# Tuning a nanobody against a ferredoxin-type domain

An arginine sits in a loop of the target, a 4Fe-4S ferredoxin-type domain-containing protein, directly beside an aspartate of opposite charge. Around it lies a surface rich in glutamates, lysines and tyrosines, and this is the site our binder, a nanobody, faces.

Target sequence: MIANYGYKDGAGEFFISIDTEKCASCVEKPCVKACPEQIFYIYEDDYDDEVVGVRDKSRNQLQYICAPCKPSTGEPKLTCTEACTSGAIKHSW

Starting nanobody: QVQLVESGGGLVQVGGSLRLSCVVSGSTPSSYTLGWYRQAPGKRREMVADITRKGVTNYAGSVKGRFTISRDNAKKTSYLQMNNVKPEDTGVYYCRLDSQDEYWGQGTQVTVSS

Predicted structure:
Amino acid sequence: MIANYGYKDGAGEFFISIDTEKCASCVEKPCVKACPEQIFYIYEDDYDDEVVGVRDKSRNQLQYICAPCKPSTGEPKLTCTEACTSGAIKHSW
Amino acid sequence: QVQLVESGGGLVQVGGSLRLSCVVSGSTPSSYTLGWYRQAPGKRREMVADITRKGVTNYAGSVKGRFTISRDNAKKTSYLQMNNVKPEDTGVYYCRLDSQDEYWGQGTQVTVSS
Repeated sequence: MIANYGYKDGAGEFFISIDTEKCASCVEKPCVKACPEQIFYIYEDDYDDEVVGVRDKSRNQLQYICAPCKPSTGEPKLTCTEACTSGAIKHSW
Repeated sequence: QVQLVESGGGLVQVGGSLRLSCVVSGSTPSSYTLGWYRQAPGKRREMVADITRKGVTNYAGSVKGRFTISRDNAKKTSYLQMNNVKPEDTGVYYCRLDSQDEYWGQGTQVTVSS
């Protein structure tokens, strides 16, 4: 199942998508500690699996919160995606 | 509201052992991660260990093999067993509860003496 966190406005689409099936098979959840802004937390989904979600207080500010990982010059370094080797985490932007 | 109370801190000799406890009370979420962090004077607070509701543990490299985190879900309590303590383990140890929001205890002092 794909969980989408974020928003769309006149500036674009700003979603983080989490594939909870891939996430459920990941024991350590290294993305949680890898994010410098600590936007991820662990919860149990409808299948009673431990998965990662984006905190409610963060989900409407992702364009600004993720900016340090997406500099206007140089290569983006998405620490959460790099830590998540199963490919469960994707950014729309 | 969620409240966390640490206990078990104190003075311990190098190479000795100490067990910290953290009791969670109040309006707790249905699922949460419990953790222990520490802060030495002049240093930033650092993660020591944490444990999910289902028992998945993570440890800082500096304590792996010496410290063991555990939890009792019925008692809403986490434990940090500190073995073979070293001077660098000295600091204030804070309990953390993490879910949608994070909550912290007031801390308990651990002092390792030679």

Residues are numbered sequentially along each chain, not by an antibody scheme. Every structure and binding outcome here is computed, not measured. Each design applies swaps to the incumbent, the best nanobody so far, and is compared with it.

## D50N/R96S/D98I

The nanobody's Asp50, in CDR2, forms a salt bridge with target Lys33. In CDR3, Asp98 pairs with target Arg55, while Arg96 sits near that like charge. Scoring these swaps suggests far poorer binding. No reliable pose emerges, and losing two salt bridges probably outweighs any relief from repulsion. The starting nanobody stays.

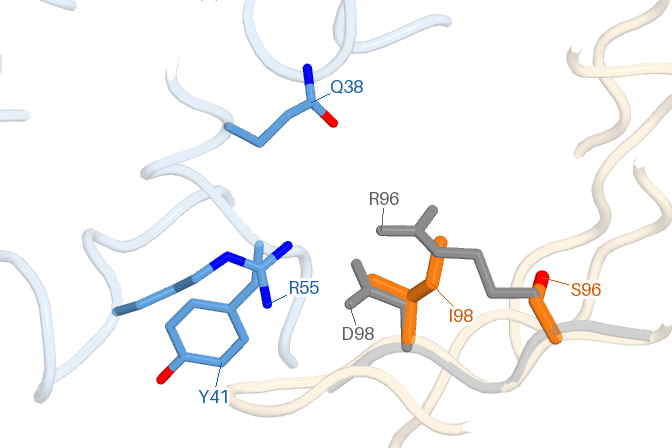
D98I and R96S overlaid on the earlier pose near target Tyr41 and Arg55, with old side chains gray, new ones orange and target residues blue. These views use one predicted model apiece and draw its polar contacts as dashes; the description keeps to bonds found in a majority of the models.

## D50G/R96P/D101E

Asp50 and Arg96 change again, along with CDR3's Asp101, which only grazes target Arg55 and Lys57. Following these swaps, the target is predicted to be bound far more weakly, with no dependable pose. Glycine cannot pair with Lys33, and proline may distort the base of CDR3.

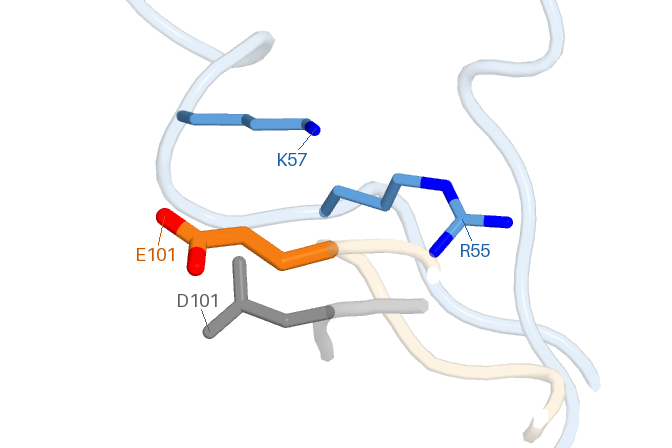
D101E overlaid on the earlier pose beside target Arg55 and Lys57.

## R96K/S99A/D101S

Arg96 and Asp101 are swapped together with Ser99, whose backbone hydrogen-bonds to target Arg55. Predicted binding is far worse than the incumbent's, and the pose is uncertain. The contacts do not explain this, since lysine keeps the charge and alanine keeps the backbone. These residues may help shape CDR3.

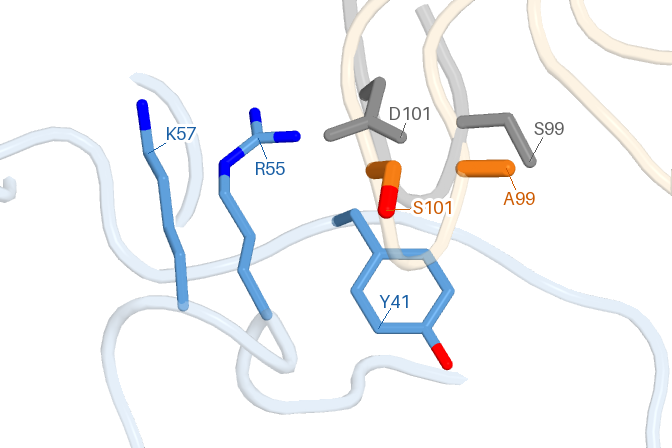
S99A and D101S near target Tyr41, Arg55 and Lys57.

## D50G/S99G/D101S

These swaps touch Asp50's bridge to target Lys33, Ser99's backbone bond to Arg55 and the peripheral Asp101. Scoring them suggests much poorer binding, without a trustworthy pose. Besides removing a salt bridge, they introduce two glycines, whose flexibility could loosen the binding surface.

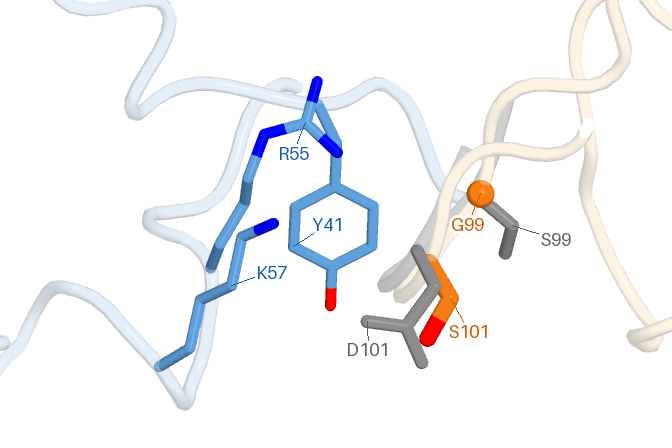
S99G and D101S overlaid on the earlier pose near target Tyr41, Arg55 and Lys57.

## T52R/N58H/Q100N

In CDR2, Thr52 hydrogen-bonds to and rests against target Glu50, while Asn58 brushes Glu28 and Lys33. CDR3's Gln100 lies against target Tyr41 and Asp56, bonding to Tyr41, Arg55 and the Asp56 backbone. Following these swaps, the target is predicted to be bound better, and this design becomes the incumbent.

Arg52 forms a salt bridge with Glu50, lies against Ile42 and hydrogen-bonds to the Val27 backbone. His58 bonds to Glu28 and leans on Lys33. Asn100 keeps glutamine's contacts and adds a bond to the Asp56 side chain. Together these gains plausibly outweigh two losses: nanobody Met47's contact with Lys33 and Lys54's backbone bond to Glu50.

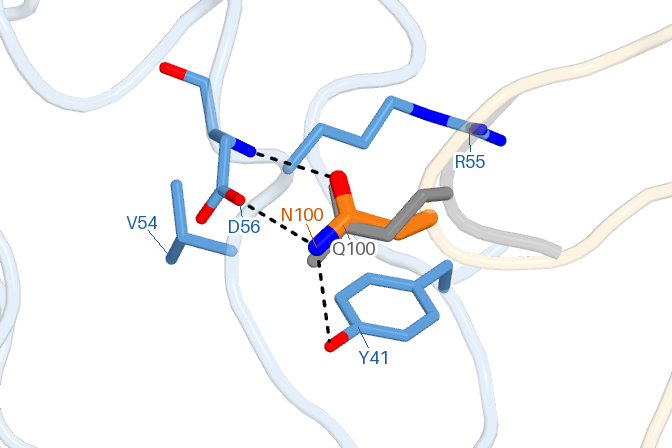
Q100N beside target Tyr41, Arg55 and Asp56.

## H58N/S99N/N100R

His58 engages target Glu28 and Lys33, Ser99 holds Arg55, and Asn100 bonds to Tyr41, Arg55 and Asp56. Modelled binding after the swaps is far worse than the incumbent's.

Asn99 keeps its backbone bond. Arg100 gains a salt bridge with Asp56, as does nanobody Glu102 with Lys57. However, position 100 loses both hydrogen bonds involving backbone, and Asn58 lets go of Glu28. New charge pairs apparently cannot make up for these close-fitting contacts.

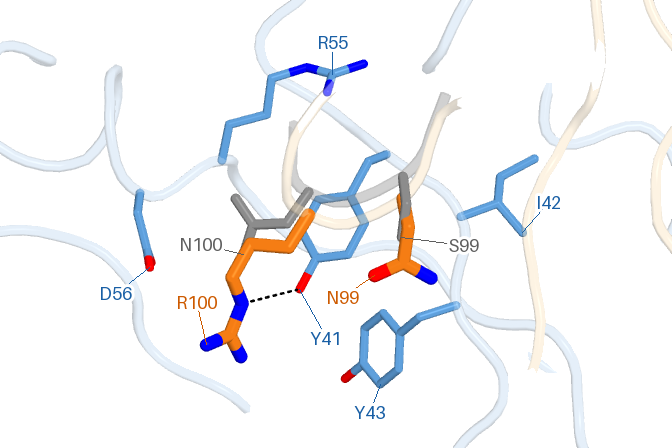
N100R and S99N near target Tyr41, Arg55 and Asp56.

## R52D/S99Y/N100Y

Arg52 reaches target Val27, Ile42 and Glu50, while Ser99 and Asn100 hold the patch around Arg55. Scoring the swaps suggests far poorer binding, and no convincing pose appears. Aspartate would bring negative charge toward Glu50, and two tyrosines may crowd a spot that accommodated small residues.

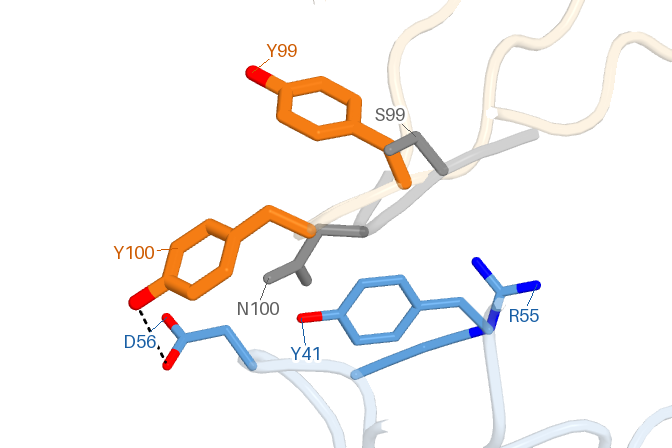
N100Y and S99Y near target Tyr41, Arg55 and Asp56.

## R53Q/D98S/N100Q

CDR2's Arg53 forms salt bridges with target Glu44 and Asp48, Asp98 pairs with Arg55, and Asn100 bonds around Asp56. Following these swaps, the target is expected to be bound far less well, with the pose unresolved. Glutamine at 100 fits the starting complex, so the two neutralized charges are likelier causes.

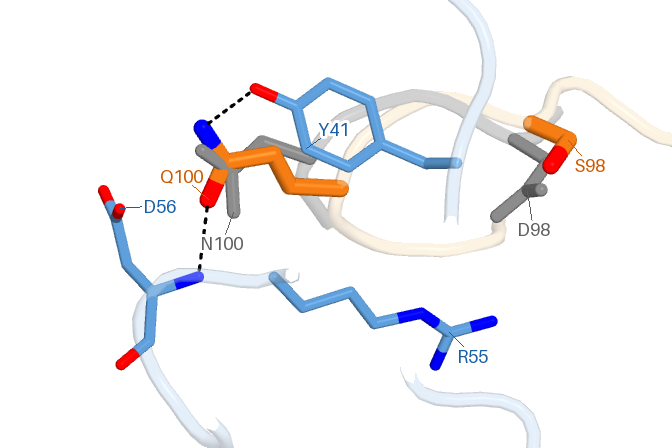
N100Q and D98S beside target Tyr41, Arg55 and Asp56.

## R52T/R53I/N100E

Arg52 and Arg53 pair with the target's acidic Glu50, Glu44 and Asp48, and Asn100 bonds to Tyr41, Arg55 and Asp56. Predicted binding after the swaps is far below the incumbent's.

Thr52 still bonds to Glu50 and Ile53 touches Glu44, but their salt bridges are gone. Glu100 loses asparagine's hydrogen bonds and sets a negative charge beside Asp56. Small gains at nanobody Ser31 and Lys54 do not compensate, probably because this acidic surface now meets a more negative binder.

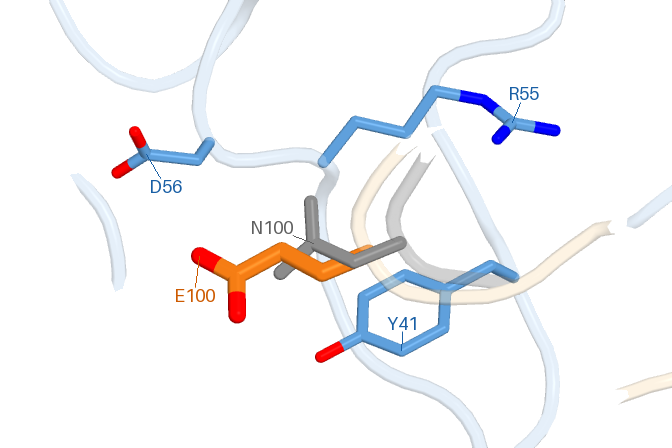
N100E beside target Tyr41, Arg55 and Asp56.

## D50E/H58R/D98E

Asp50 and Asp98 pair with target Lys33 and Arg55, and His58 bonds to Glu28. Scoring these swaps suggests much poorer binding.

Both glutamates keep their salt bridges. Arg58, however, loses the Glu28 bond and places positive charge against Lys33, while Arg52 stops resting on Glu50. Repulsion is a plausible cause, though the longer acids may also fit less well.

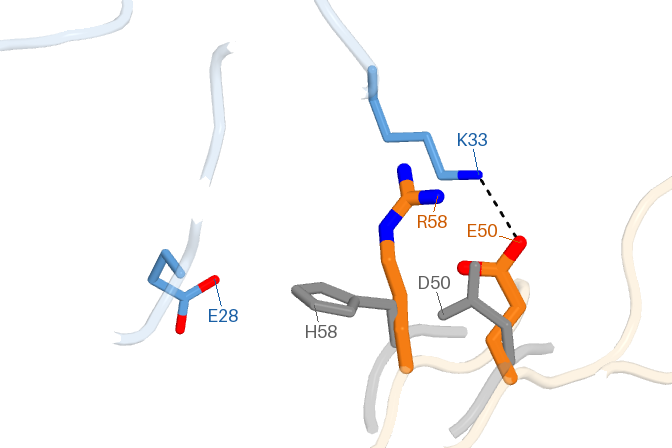
H58R and D50E beside target Glu28 and Lys33.

## V56T/S99T/N100Q

CDR2's Val56 rests on target Val27, Ser99 bonds to Arg55, and Asn100 bonds to Tyr41, Arg55 and Asp56. Following the swaps, the target is predicted to be bound worse than by the incumbent.

Thr99 keeps its backbone bond, but Thr56 only skims Val27, and Gln100 drops the bonds to Tyr41 and the Asp56 backbone. Arg52 trades packing on Glu50 for a bond to the Glu28 backbone. Threonine is valine's size but polar, which may suit the hydrophobic Val27 less well.

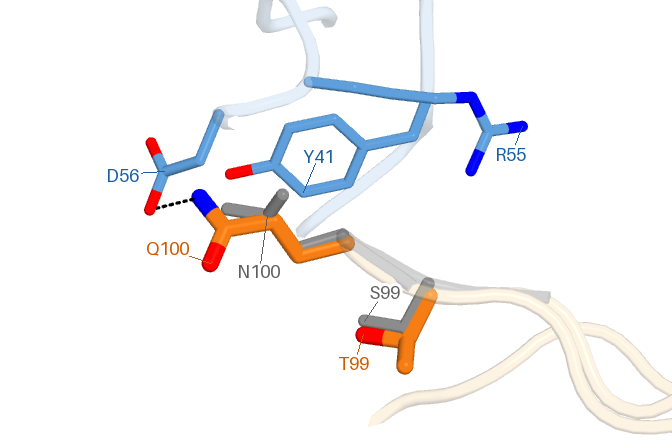
N100Q and S99T near target Tyr41, Arg55 and Asp56.

## S31Y/K54Y/R96N

CDR1's Ser31 touches and hydrogen-bonds to target Glu44. CDR2's Lys54 pairs with Asp48 and rests on Glu50, and Arg96 remains near Arg55. Predicted binding after the swaps is better than the incumbent's, so this design takes over.

Tyr31 spreads across Ile42, Tyr43, Glu44 and Glu50, hydrogen-bonding to the last. Tyr54 lies against both glutamates and bonds to Glu44. Asn96 makes no lasting target contact, and the like-charge pairing is gone. Broader packing and less repulsion probably outweigh the lost salt bridges of Lys54 and Arg53 and the lost packing of Arg52 on Glu50.

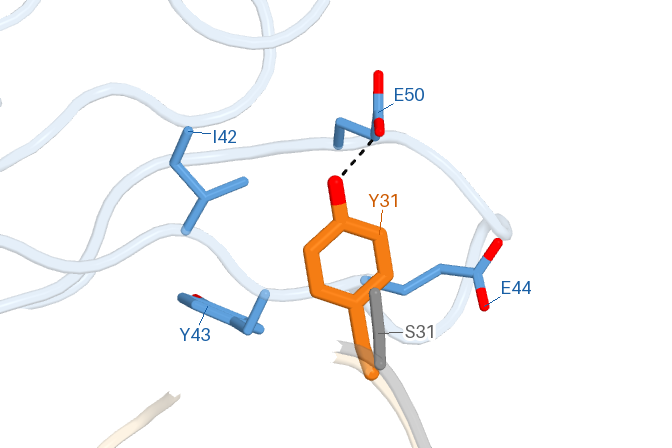
S31Y against target Ile42, Tyr43, Glu44 and Glu50.

## D50T/R53M/D101Y

Asp50 still pairs with target Lys33, while Arg53 now just grazes Glu50 and Asp101 brushes Arg55. Scoring the swaps suggests far poorer binding, with no reliable pose. The Lys33 bridge is the clearest thing sacrificed, though the other swaps could disturb their loops.

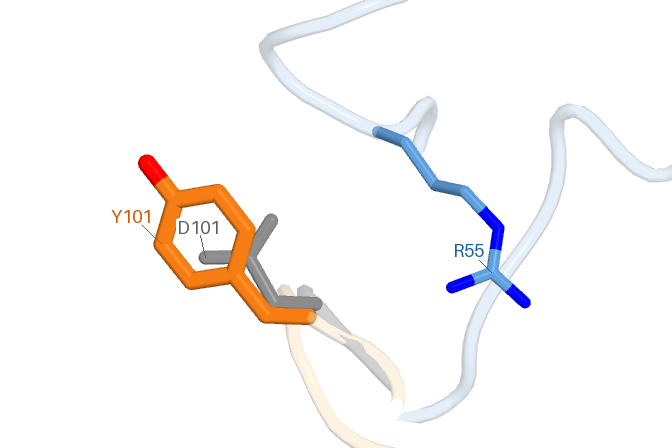
D101Y overlaid on the earlier pose beside target Arg55.

## Y31I/D50T/Y54E

Tyr31 and Tyr54 cover target Glu44 and Glu50, and Asp50 holds Lys33. Following these swaps, the target is expected to be bound far more weakly, and the pose is uncertain. Isoleucine lacks tyrosine's hydroxyl, threonine cannot form a salt bridge, and Glu54 would likely be repelled by the target's glutamates.

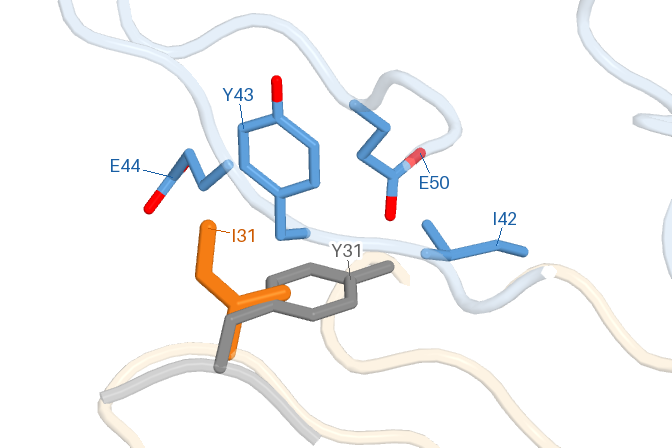
Y31I overlaid on the earlier pose near target Ile42, Tyr43, Glu44 and Glu50.

## Y31S/Y54K/N100Q

The tyrosines over target Glu44 and Glu50, and Asn100 beside Tyr41 and Asp56, all revert to their starting residues. Modelled binding is worse than the incumbent's.

Ser31 reaches only Glu44, and Lys54 bonds to the Asp48 backbone instead of Glu44. Arg52 regains its packing on Glu50 and Arg53 its bridge to Glu44. Since Gln100 makes the same contacts as asparagine here, the missing tyrosines are the likelier explanation.

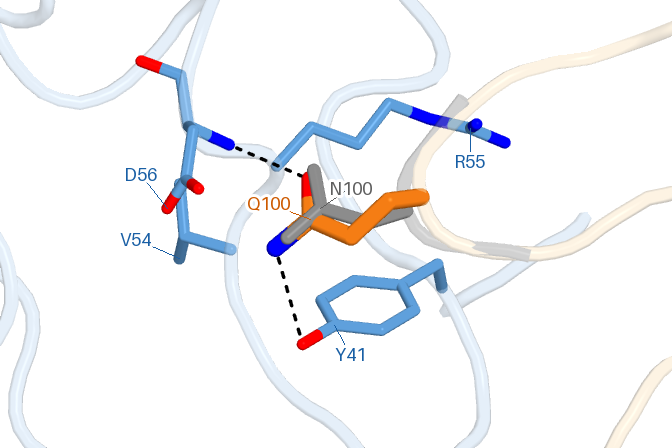
N100Q beside target Tyr41, Arg55 and Asp56.

## Y31R/D50N/D98S

Tyr31 spans target Ile42, Tyr43, Glu44 and Glu50, while Asp50 and Asp98 pair with Lys33 and Arg55. Scoring the swaps suggests far poorer binding, with no dependable pose. Arginine might complement the glutamates, but probably cannot offset losing an aromatic ring and two salt bridges.

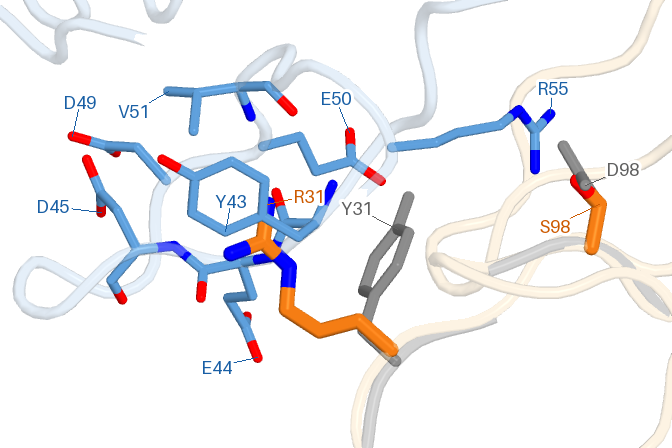
Y31R and D98S overlaid on the earlier pose near target Glu44, Glu50 and Arg55.

## The resulting nanobody

The best design carries S31Y/T52R/K54Y/N58H/R96N/Q100N. It is predicted to bind far better than the start, with a confidently modelled interface.

Final nanobody: QVQLVESGGGLVQVGGSLRLSCVVSGSTPSYYTLGWYRQAPGKRREMVADIRRYGVTHYAGSVKGRFTISRDNAKKTSYLQMNNVKPEDTGVYYCNLDSNDEYWGQGTQVTVSS

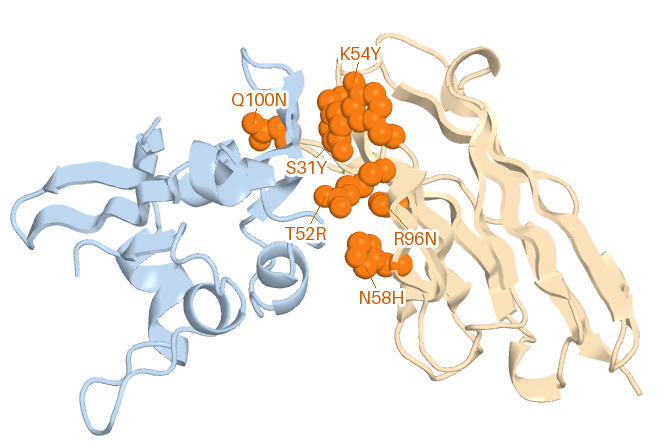
The final complex, with the target pale blue, the nanobody pale orange and side chains that differ from the start as orange spheres.

## What this target wants

No swap is tested alone, so each preference is an inference. The predictions favor aspartates at nanobody positions 50 and 98, facing target Lys33 and Arg55; every design that alters either fares far worse. Over target Glu44 and Glu50, they favor tyrosines at 31 and 54, which combine broad packing with hydrogen bonds.

In CDR2, they favor arginine at 52, reaching Ile42 and the Val27 backbone, although in the final model it lies near the positive Lys29 and no longer bridges to Glu50. A hydrophobic Val56 suits Val27, and His58 bonds to Glu28 while joining framework Met47 against Lys33. In CDR3, they favor a neutral Asn96, Ser99 with its backbone bond to Arg55, and a compact Asn100 bonding to Tyr41, Arg55 and Asp56.

The predictions disfavor positive charge against Lys33, acids facing Glu44, Glu50 or Asp56, and bulky residues at 99 and 100. They also favor leaving Asp101 alone: it makes little contact, yet every design that changes it scores far worse.